A glutamate in a surface loop of the target, a polysaccharide pyruvyl transferase family protein from Roseibacterium persicicum, offers a negative charge right beside a stretch of hydrophobic side chains. The binder facing it is a nanobody of 124 residues. Everything said here about structures and binding effects is computed, and none of it is measured.

Target sequence: MTPQVRRFGPEVRFSAVRGPLTRGMVEGMPALPMGDPGILVSEIWPAASAEKAYSVGLVPHQSQVGDPLWKALNEATPASILIDLTNPDINRTFDLFSKCEMIVSTSLHGLIFADAYGIPNVWAAYRDIHPAEAFKFYDYFSSIRRRQFRRLEILHCNRNLTAISPELIDTSHFARVGEYKNRIAAAFPSHLKA

Starting nanobody: QVQLVESGGGLVQAGDSLTLSCAASGRTSSIYALGWFRQHPGKEREFVASIKVIGGYKYYADSVKGRFTISRDDVKNMVYLQMNSLKPEDTAVYYCAAEKTIFGRRLTGDADYWGQGTQVTVSS

The two are predicted to dock like this:
């Protein structure tokens, strides 16, 4: 990691990494051409252990938290855990991410956080709430040069995630995550980096 | 179909090292976990080690942790088990196994594909 990233960590508050995470990231840091600051969570909250405890973290979009579909998916999916990004306990949330072997997320920040920790992940859709929601995913994917743009339609496989197609899982962009983090860290004002 | 062929078994002395290999052929793109089980005479097969294709996560039975290492060569479709500090109690037929299930942690005894096995004998 670069020295700029270490200087950034303790003095910076990512309001998006506290609940409500999605709102803070979107509203507190206007969209910049260089990408999403959520990728820096791994620098601020480094993984405490490399030891995995869950096969998959299931990350619903904030509008879907409490939908019984997610409980049903959790119960039907071996060694899975539901991760609620609206939970104000940020340290616990990112600890859970780091303990997952894979992330399945209908939340954009679920994918960004998984990429930040180098965790294979699947973009999923439950239902389209807003046409602009898909654009945010494509915008992020382009910024990090992620090649896999297809998504898992959860309602088509709502009881059995074990049959996910391998092409939905692409980690080729992981080689570029470090460069992306450095670019984002350099874009913050220097008083935030100190 | 997927075929699994083990090699590298044999007779060794206690304290020696041995490397087992498993060659996977056929529709290997449908495989998400590979690993090793072993069967002692008169006993059921027991888990030894496994590796996930996605993420490369590795699992070991407590009896082999620190002595055995599993690895995979994706280009060659090979899975290896490096066995160090071998003990007479490691004597068994070692089976390569593979699963089509993408989730779950370590391989289970109900794996989708199995090899024929290779004998490892460790003399004291």
């Amino acid at each position: 990691m670069t020295p700029q990233v270490r200087r950034f960590g303790p003095e910076v508050r990512f309001s998006a990494v506290r609940g409500p995470l999605t709102r803070g990231m979107v509203e507190g840091m206007p969209a910049l051409p260089m990408g999403d600051p959520g990728i820096l969570v791994s620098e601020i909250w480094p993984a405490a252990s490399a030891e995995k405890a869950y096969s998959v973290g299931l990350v619903p979009h904030q509008s879907q938290v409490g939908d019984p579909l997610w409980k049903a998916l959790n119960e039907a999916t071996p060694a899975s855990i539901l991760i609620d990004l609206t939970n104000p306990d940020i340290n616990r949330t990112f600890d859970l991410f780091s303990k997952c072997e894979m992330i399945v997320s209908t939340s954009l920040h679920g994918l960004i956080f998984a990429d930040a920790y180098g965790i294979p992940n699947v973009w999923a859709a439950y239902r389209d709430i807003h046409p602009a929601e898909a654009f945010k995913f494509y915008d992020y994917f382009s910024s990090i040069r992620r090649r896999q743009f297809r998504r898992l339609e959860i309602l088509h496989c709502n009881r059995n995630l074990t049959a996910i197609s391998p092409e939905l899982i692409d980690t080729s962009h992981f080689a570029r995550v470090g460069e992306y983090k450095n670019r984002i860290a350099a874009a913050f004002p220097s008083h935030l980096k100190a | 179909q997927v075929q699994l062929v083990e090699s590298g078994g044999g007779l060794v002395q206690a304290g020696d090292s041995l490397t087992l290999s498993c060659a996977a052929s056929g529709r290997t793109s449908s495989i998400y976990a590979l690993g090793w089980f072993r069967q002692h005479p008169g006993k059921e097969r027991e888990f030894v080690a496994s590796i996930k294709v996605i993420g490369g996560y590795k699992y070991y039975a407590d009896s082999v942790k620190g002595r055995f290492t599993i690895s995979r060569d994706d280009v060659k479709n090979m899975v290896y088990l490096q066995m160090n500090s071998l003990k007479p109690e490691d004597t068994a037929v070692y089976y390569c196994a593979a699963e089509k299930t993408i989730f779950g942690r370590r391989l289970t005894g109900d794996a989708d594909y199995w090899g024929q096995g290779t004998q490892v004998t460790v003399s004291s």

Residues are numbered sequentially along each chain, without an antibody numbering scheme. The glutamate is the target's E101, and the starting binder meets it with K52, Y57 and Y59 from CDR2 and R105 from CDR3. Binder Y32 in CDR1 rests on target P166, while I54, I102 and F103 surround target M102. This design is the first running best.

The first mutant carries Y57D, and against the running best it is predicted to lose on binding by a wide margin. The binder's Y57 lies against target K52 and E101 and hydrogen bonds to the E101 backbone. With aspartate there, no reliable bound arrangement emerges. Losing the ring is a plausible cause, perhaps worsened by placing one acid near another. The edit is dropped.

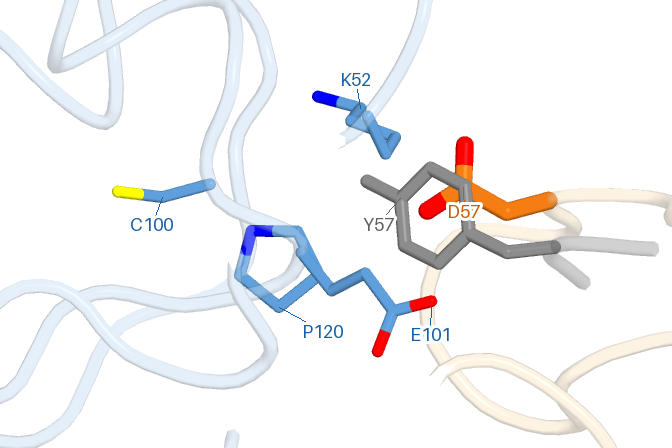
Y57D beside target K52, C100, E101 and P120, with the old side chain in gray, the new one in orange and target residues in blue. Here and below, any dashes link polar atoms that lie close in one sampled model; the text follows the consensus of the predictions, so the two can differ.

Following Y32W and F103I, the complex is predicted to be more stable. Where tyrosine rests on P166 alone, the larger tryptophan covers target M102, I164, S165, P166 and I169 and hydrogen bonds to the I164 backbone. Position 103 trades broad hydrophobic packing for a glancing contact with target P78. Binder S29 gains a hydrogen bond to target E167, and binder I102 a backbone-to-backbone one with target T162. This mutant cannot apportion the credit, and both edits enter the running best.

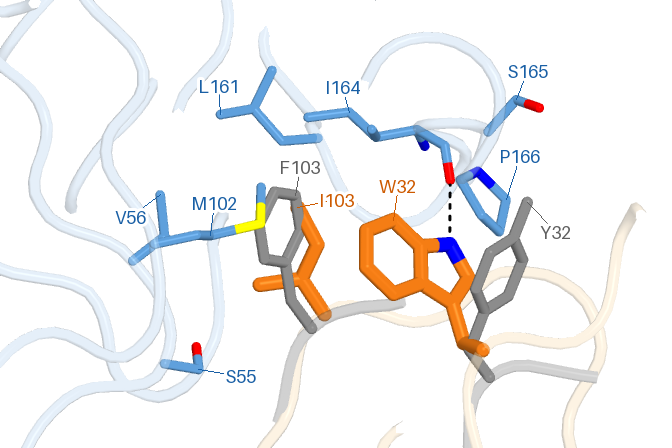
Y32W and F103I among target V56, M102, L161, I164 and P166.

The binder with I54V is expected to match the running best. Valine, one carbon smaller, still packs against target P120 and I169 and adds P166, though the I102–T162 backbone bond disappears. Either branched hydrophobic side chain seems to serve here. A tie is not carried forward, so I54 stays.

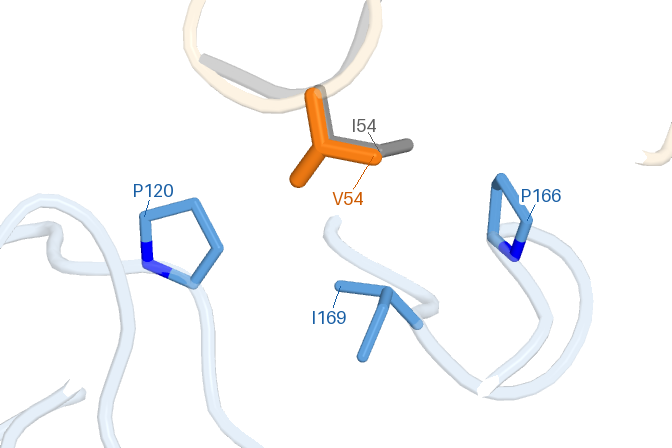
I54V with target P120, P166 and I169.

As a result of I54V and I103F, predicted affinity is neither gained nor lost. Valine behaves as before, and the same backbone bond goes. The restored phenylalanine packs against target T77, P78, L161 and T162, where isoleucine only grazes P78. Since I54V alone also ties, this extra packing apparently buys little, and neither edit is kept.

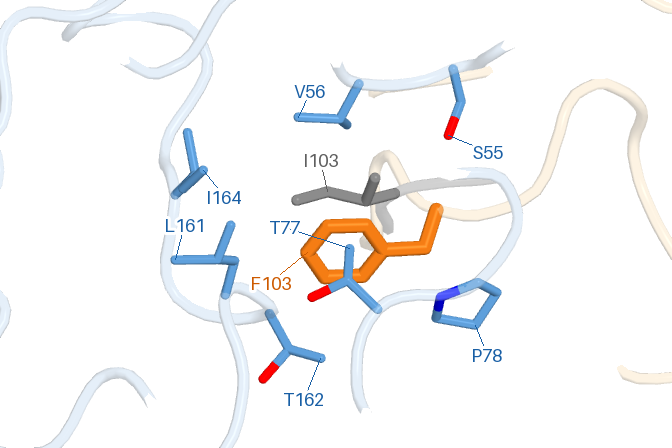
I103F near target T77, P78, L161 and T162.

Against the running best, the mutant with S30M, Y59D and T101S is predicted to lose on binding. M30 reaches target S165, and S101, like the threonine, only brushes target T162. D59 loses the tyrosine's hydrogen bond to target E101, and binder Y57's bond to the E101 backbone and binder R105's salt bridge to its side chain also vanish. A weakened grip on the glutamate is a reasonable explanation, though no one edit is isolated. All three are discarded.

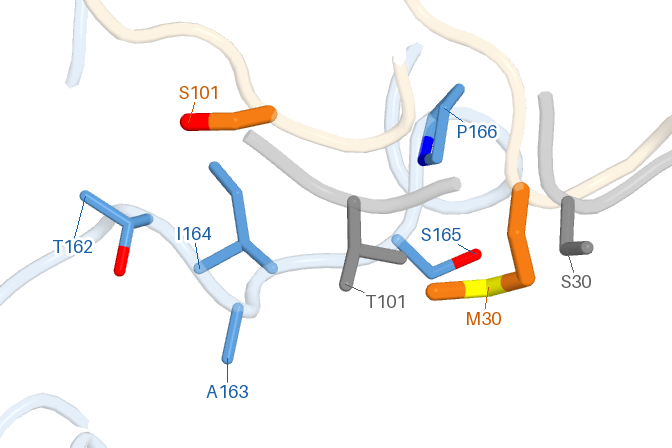
S30M and T101S along target residues T162 to P166.

Following T101L, I102T and I103M, the modelled complex is much less stable. M103 gains packing on target V56, M102, T162 and I164, while L101 remains marginal. However, binder position 102 loses its backbone bond to T162, and R105 loses its salt bridge to target E101. The new hydrophobic contacts seem not to offset the disturbance to CDR3, and the running best stands.

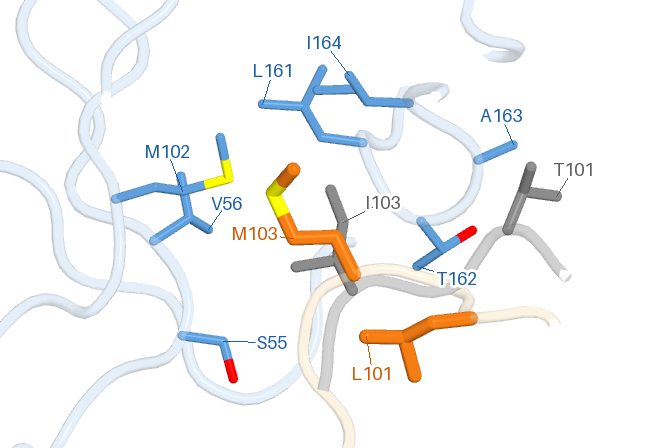
T101L and I103M near target V56, M102, T162 and I164.

The binder with Y59G and G104Q is predicted to underperform the running best. Glycine at 59 cannot supply the hydrogen bond to target E101, and Q104 merely skims target S55. Glycine also permits backbone angles that other residues resist, so replacing it at 104 may strain the loop. Either edit could be responsible, and both are dropped.

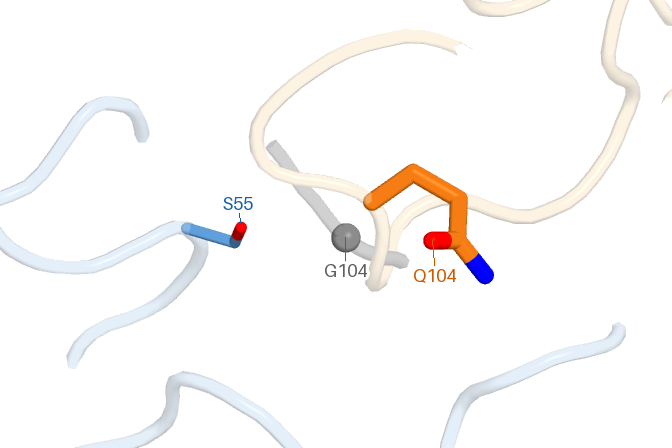
G104Q next to target S55.

As a result of I54V and I103L, computed affinity stays about the same. Valine again sits on target P120, P166 and I169, and the I102–T162 backbone bond again goes. Leucine grazes target P78 just as isoleucine does, which suggests that position 103 is fairly indifferent to hydrophobic shape. The running best is unchanged.

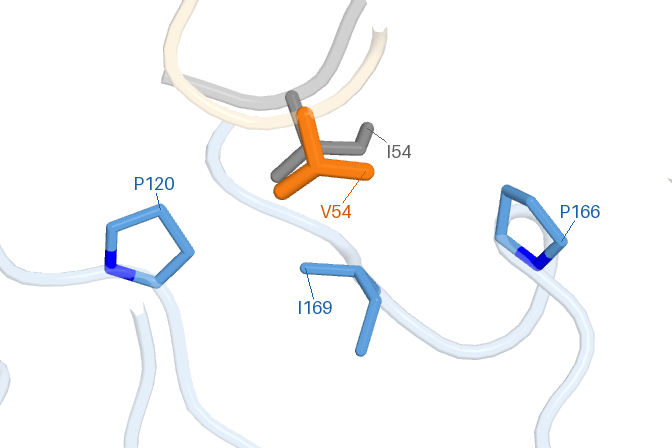
I54V against target P120, P166 and I169.

Against the running best, K100T is expected to win on binding. Neither lysine nor threonine at this CDR3 position holds a steady contact with the target. Elsewhere, binder K52 now packs on target E101 and binder I102 on target L161, while the backbone bond to T162 is lost. These contacts do not clearly explain the gain, which may come from a change in loop shape or charge. K100T joins the running best.

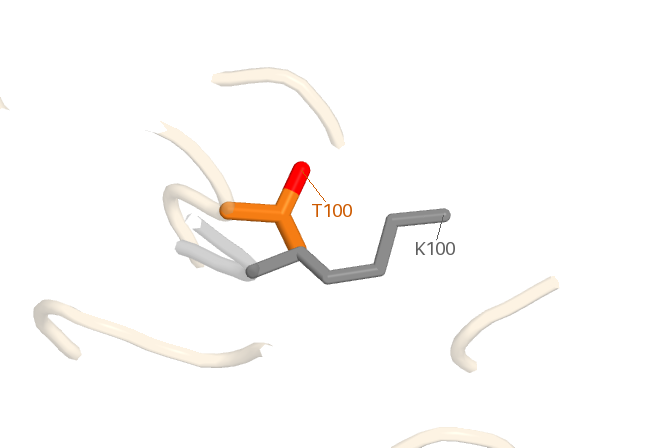
K100T, with no target residue near enough to be drawn.

Following W32Y, I103F and G104Q, the complex is expected to be far less stable. Y32 retains only a faint touch on target I169, and Q104 has no lasting contact. Binder S29 lets go of target E167, and binder I54 of target P166. F103 packs widely, including on target V56, M102 and I164, yet this does not appear to make up for the retreat of CDR1. None of these edits survives.

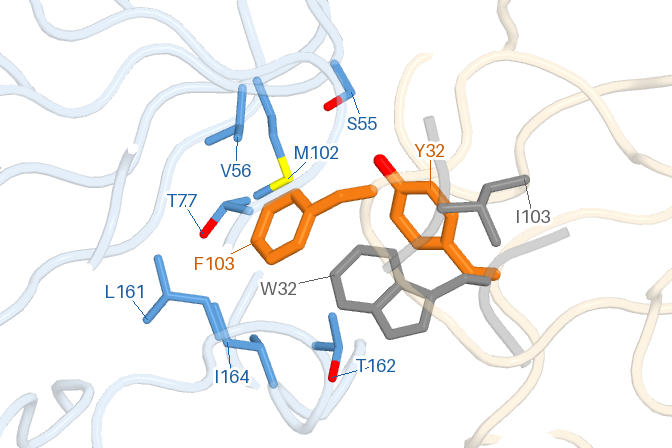
W32Y and I103F among target V56, T77, M102, L161 and I164.

The binder with W32Y alone is predicted to underperform the running best. Tyrosine hydrogen bonds to the target's I164 backbone and packs on I164, S165 and P166, but no longer on M102 or I169. Binder S29 and I54 also lose packing. This isolates the value of tryptophan, probably because its double ring spans more of the hydrophobic patch. The loss is milder than in the previous mutant, so I103F, G104Q or their combination seems to add a cost there. W32 stays.

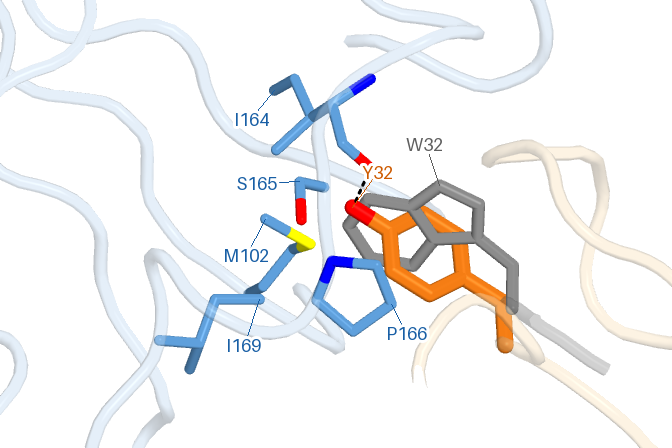
W32Y facing target M102, I164, S165, P166 and I169.

As a result of S30D and G104L, predicted affinity is lost. Both new side chains remain marginal, D30 near target S165 and P166, and L104 near target S55 and E101. Binder R105 switches its salt bridge from target E101 to E51. A bulkier neighbour may redirect the arginine, but the effect of D30 cannot be separated out. Both edits are dropped.

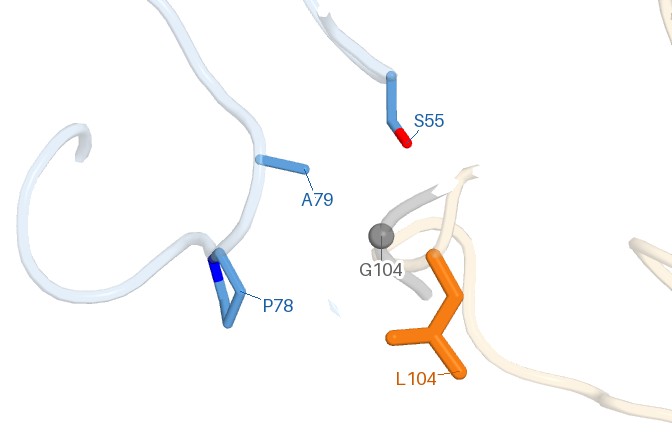
G104L beside target S55, P78 and A79.

Against the running best, the mutant with K52H, Y59N and T101Y is predicted to bind far more weakly. The original residues provide a salt bridge and a hydrogen bond to target E101, plus packing on target T162. The mutant yields no dependable model of the complex. Histidine is mostly neutral and asparagine is short, so two links to the glutamate may fail together, and tyrosine at 101 may crowd CDR3. The running best remains.

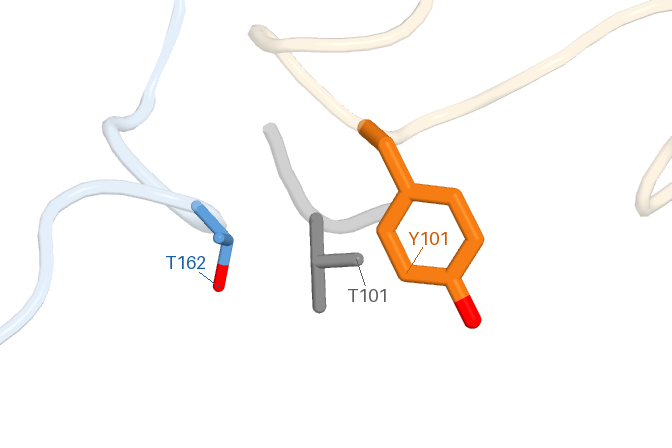
T101Y next to target T162.

Following E99S, I103T and A111Y, the computed complex is much more stable. Binder positions 99 and 111 make no steady target contact before or after. T103 packs on target P78, and the backbone hydrogen bond to target S55 passes from position 103 to I102. That isoleucine also packs on S55 and regains its backbone bond with T162, while R105 loses packing on target A53. CDR3 may be better seated, but no single edit can claim the gain. All three enter the running best.

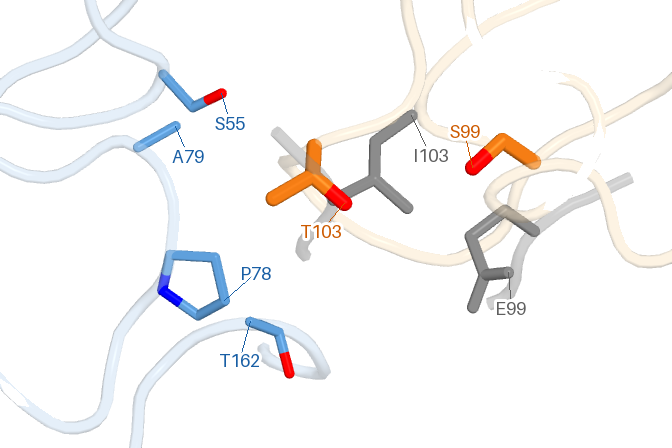
E99S and I103T, with target S55, P78, A79 and T162.

The binder with I31Y and Y57G is expected to fall far short of the running best. Y31, like isoleucine, only brushes target P166. G57 loses all of the tyrosine's contacts with target K52 and E101, and although binder R105 now packs on target K52, binder I102 stops packing on S55. Together with Y57D, this points to the missing ring, though I31Y may contribute. Neither edit is kept.

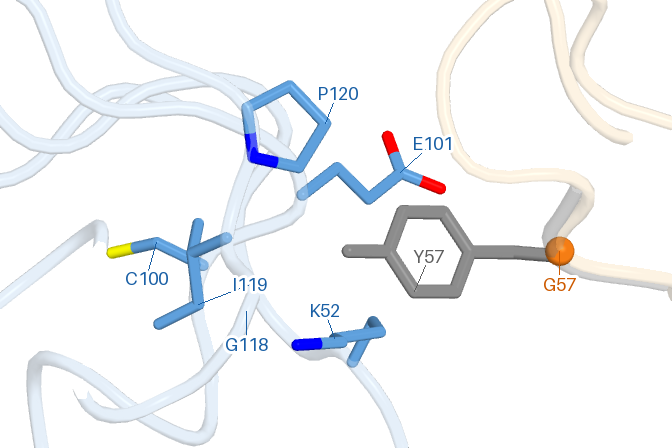
Y57G near target K52, C100, E101 and P120.

The overall best design differs from the start by Y32W, E99S, K100T, F103T and A111Y. It is predicted to bind far better than the starting nanobody, with a confidently modelled interface.

Final nanobody: QVQLVESGGGLVQAGDSLTLSCAASGRTSSIWALGWFRQHPGKEREFVASIKVIGGYKYYADSVKGRFTISRDDVKNMVYLQMNSLKPEDTAVYYCAASTTITGRRLTGDYDYWGQGTQVTVSS

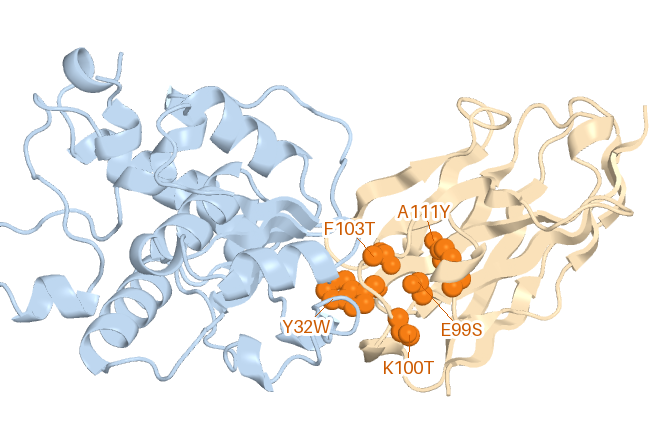
The whole final complex, with the target in pale blue, the binder in pale orange and the side chains that differ from the start as orange spheres.

For this target, the predictions favor surrounding E101 with positive charges at binder positions 52 and 105 and tyrosines at 57 and 59, with Y57 the best supported individually. On the hydrophobic patch formed by target M102, I164, P166 and I169, they prefer tryptophan to tyrosine at binder position 32 and accept isoleucine or valine at 54. At the edges, binder S29 hydrogen bonds to target E167, and binder R106 forms a salt bridge with target E51.

In CDR3, the favored arrangement has I102 packed against target S55, V56, T162 and I164, flanked by small threonines, with no evident need for bulk at 103. Residues away from the contact surface count as well: the predictions prefer T100 to lysine, and favor S99 and Y111 as a set with T103. They argue against acidic or truncated side chains at 57 and 59, and against enlarging G104, although the edits at 59 and 104 appear only in combination with others.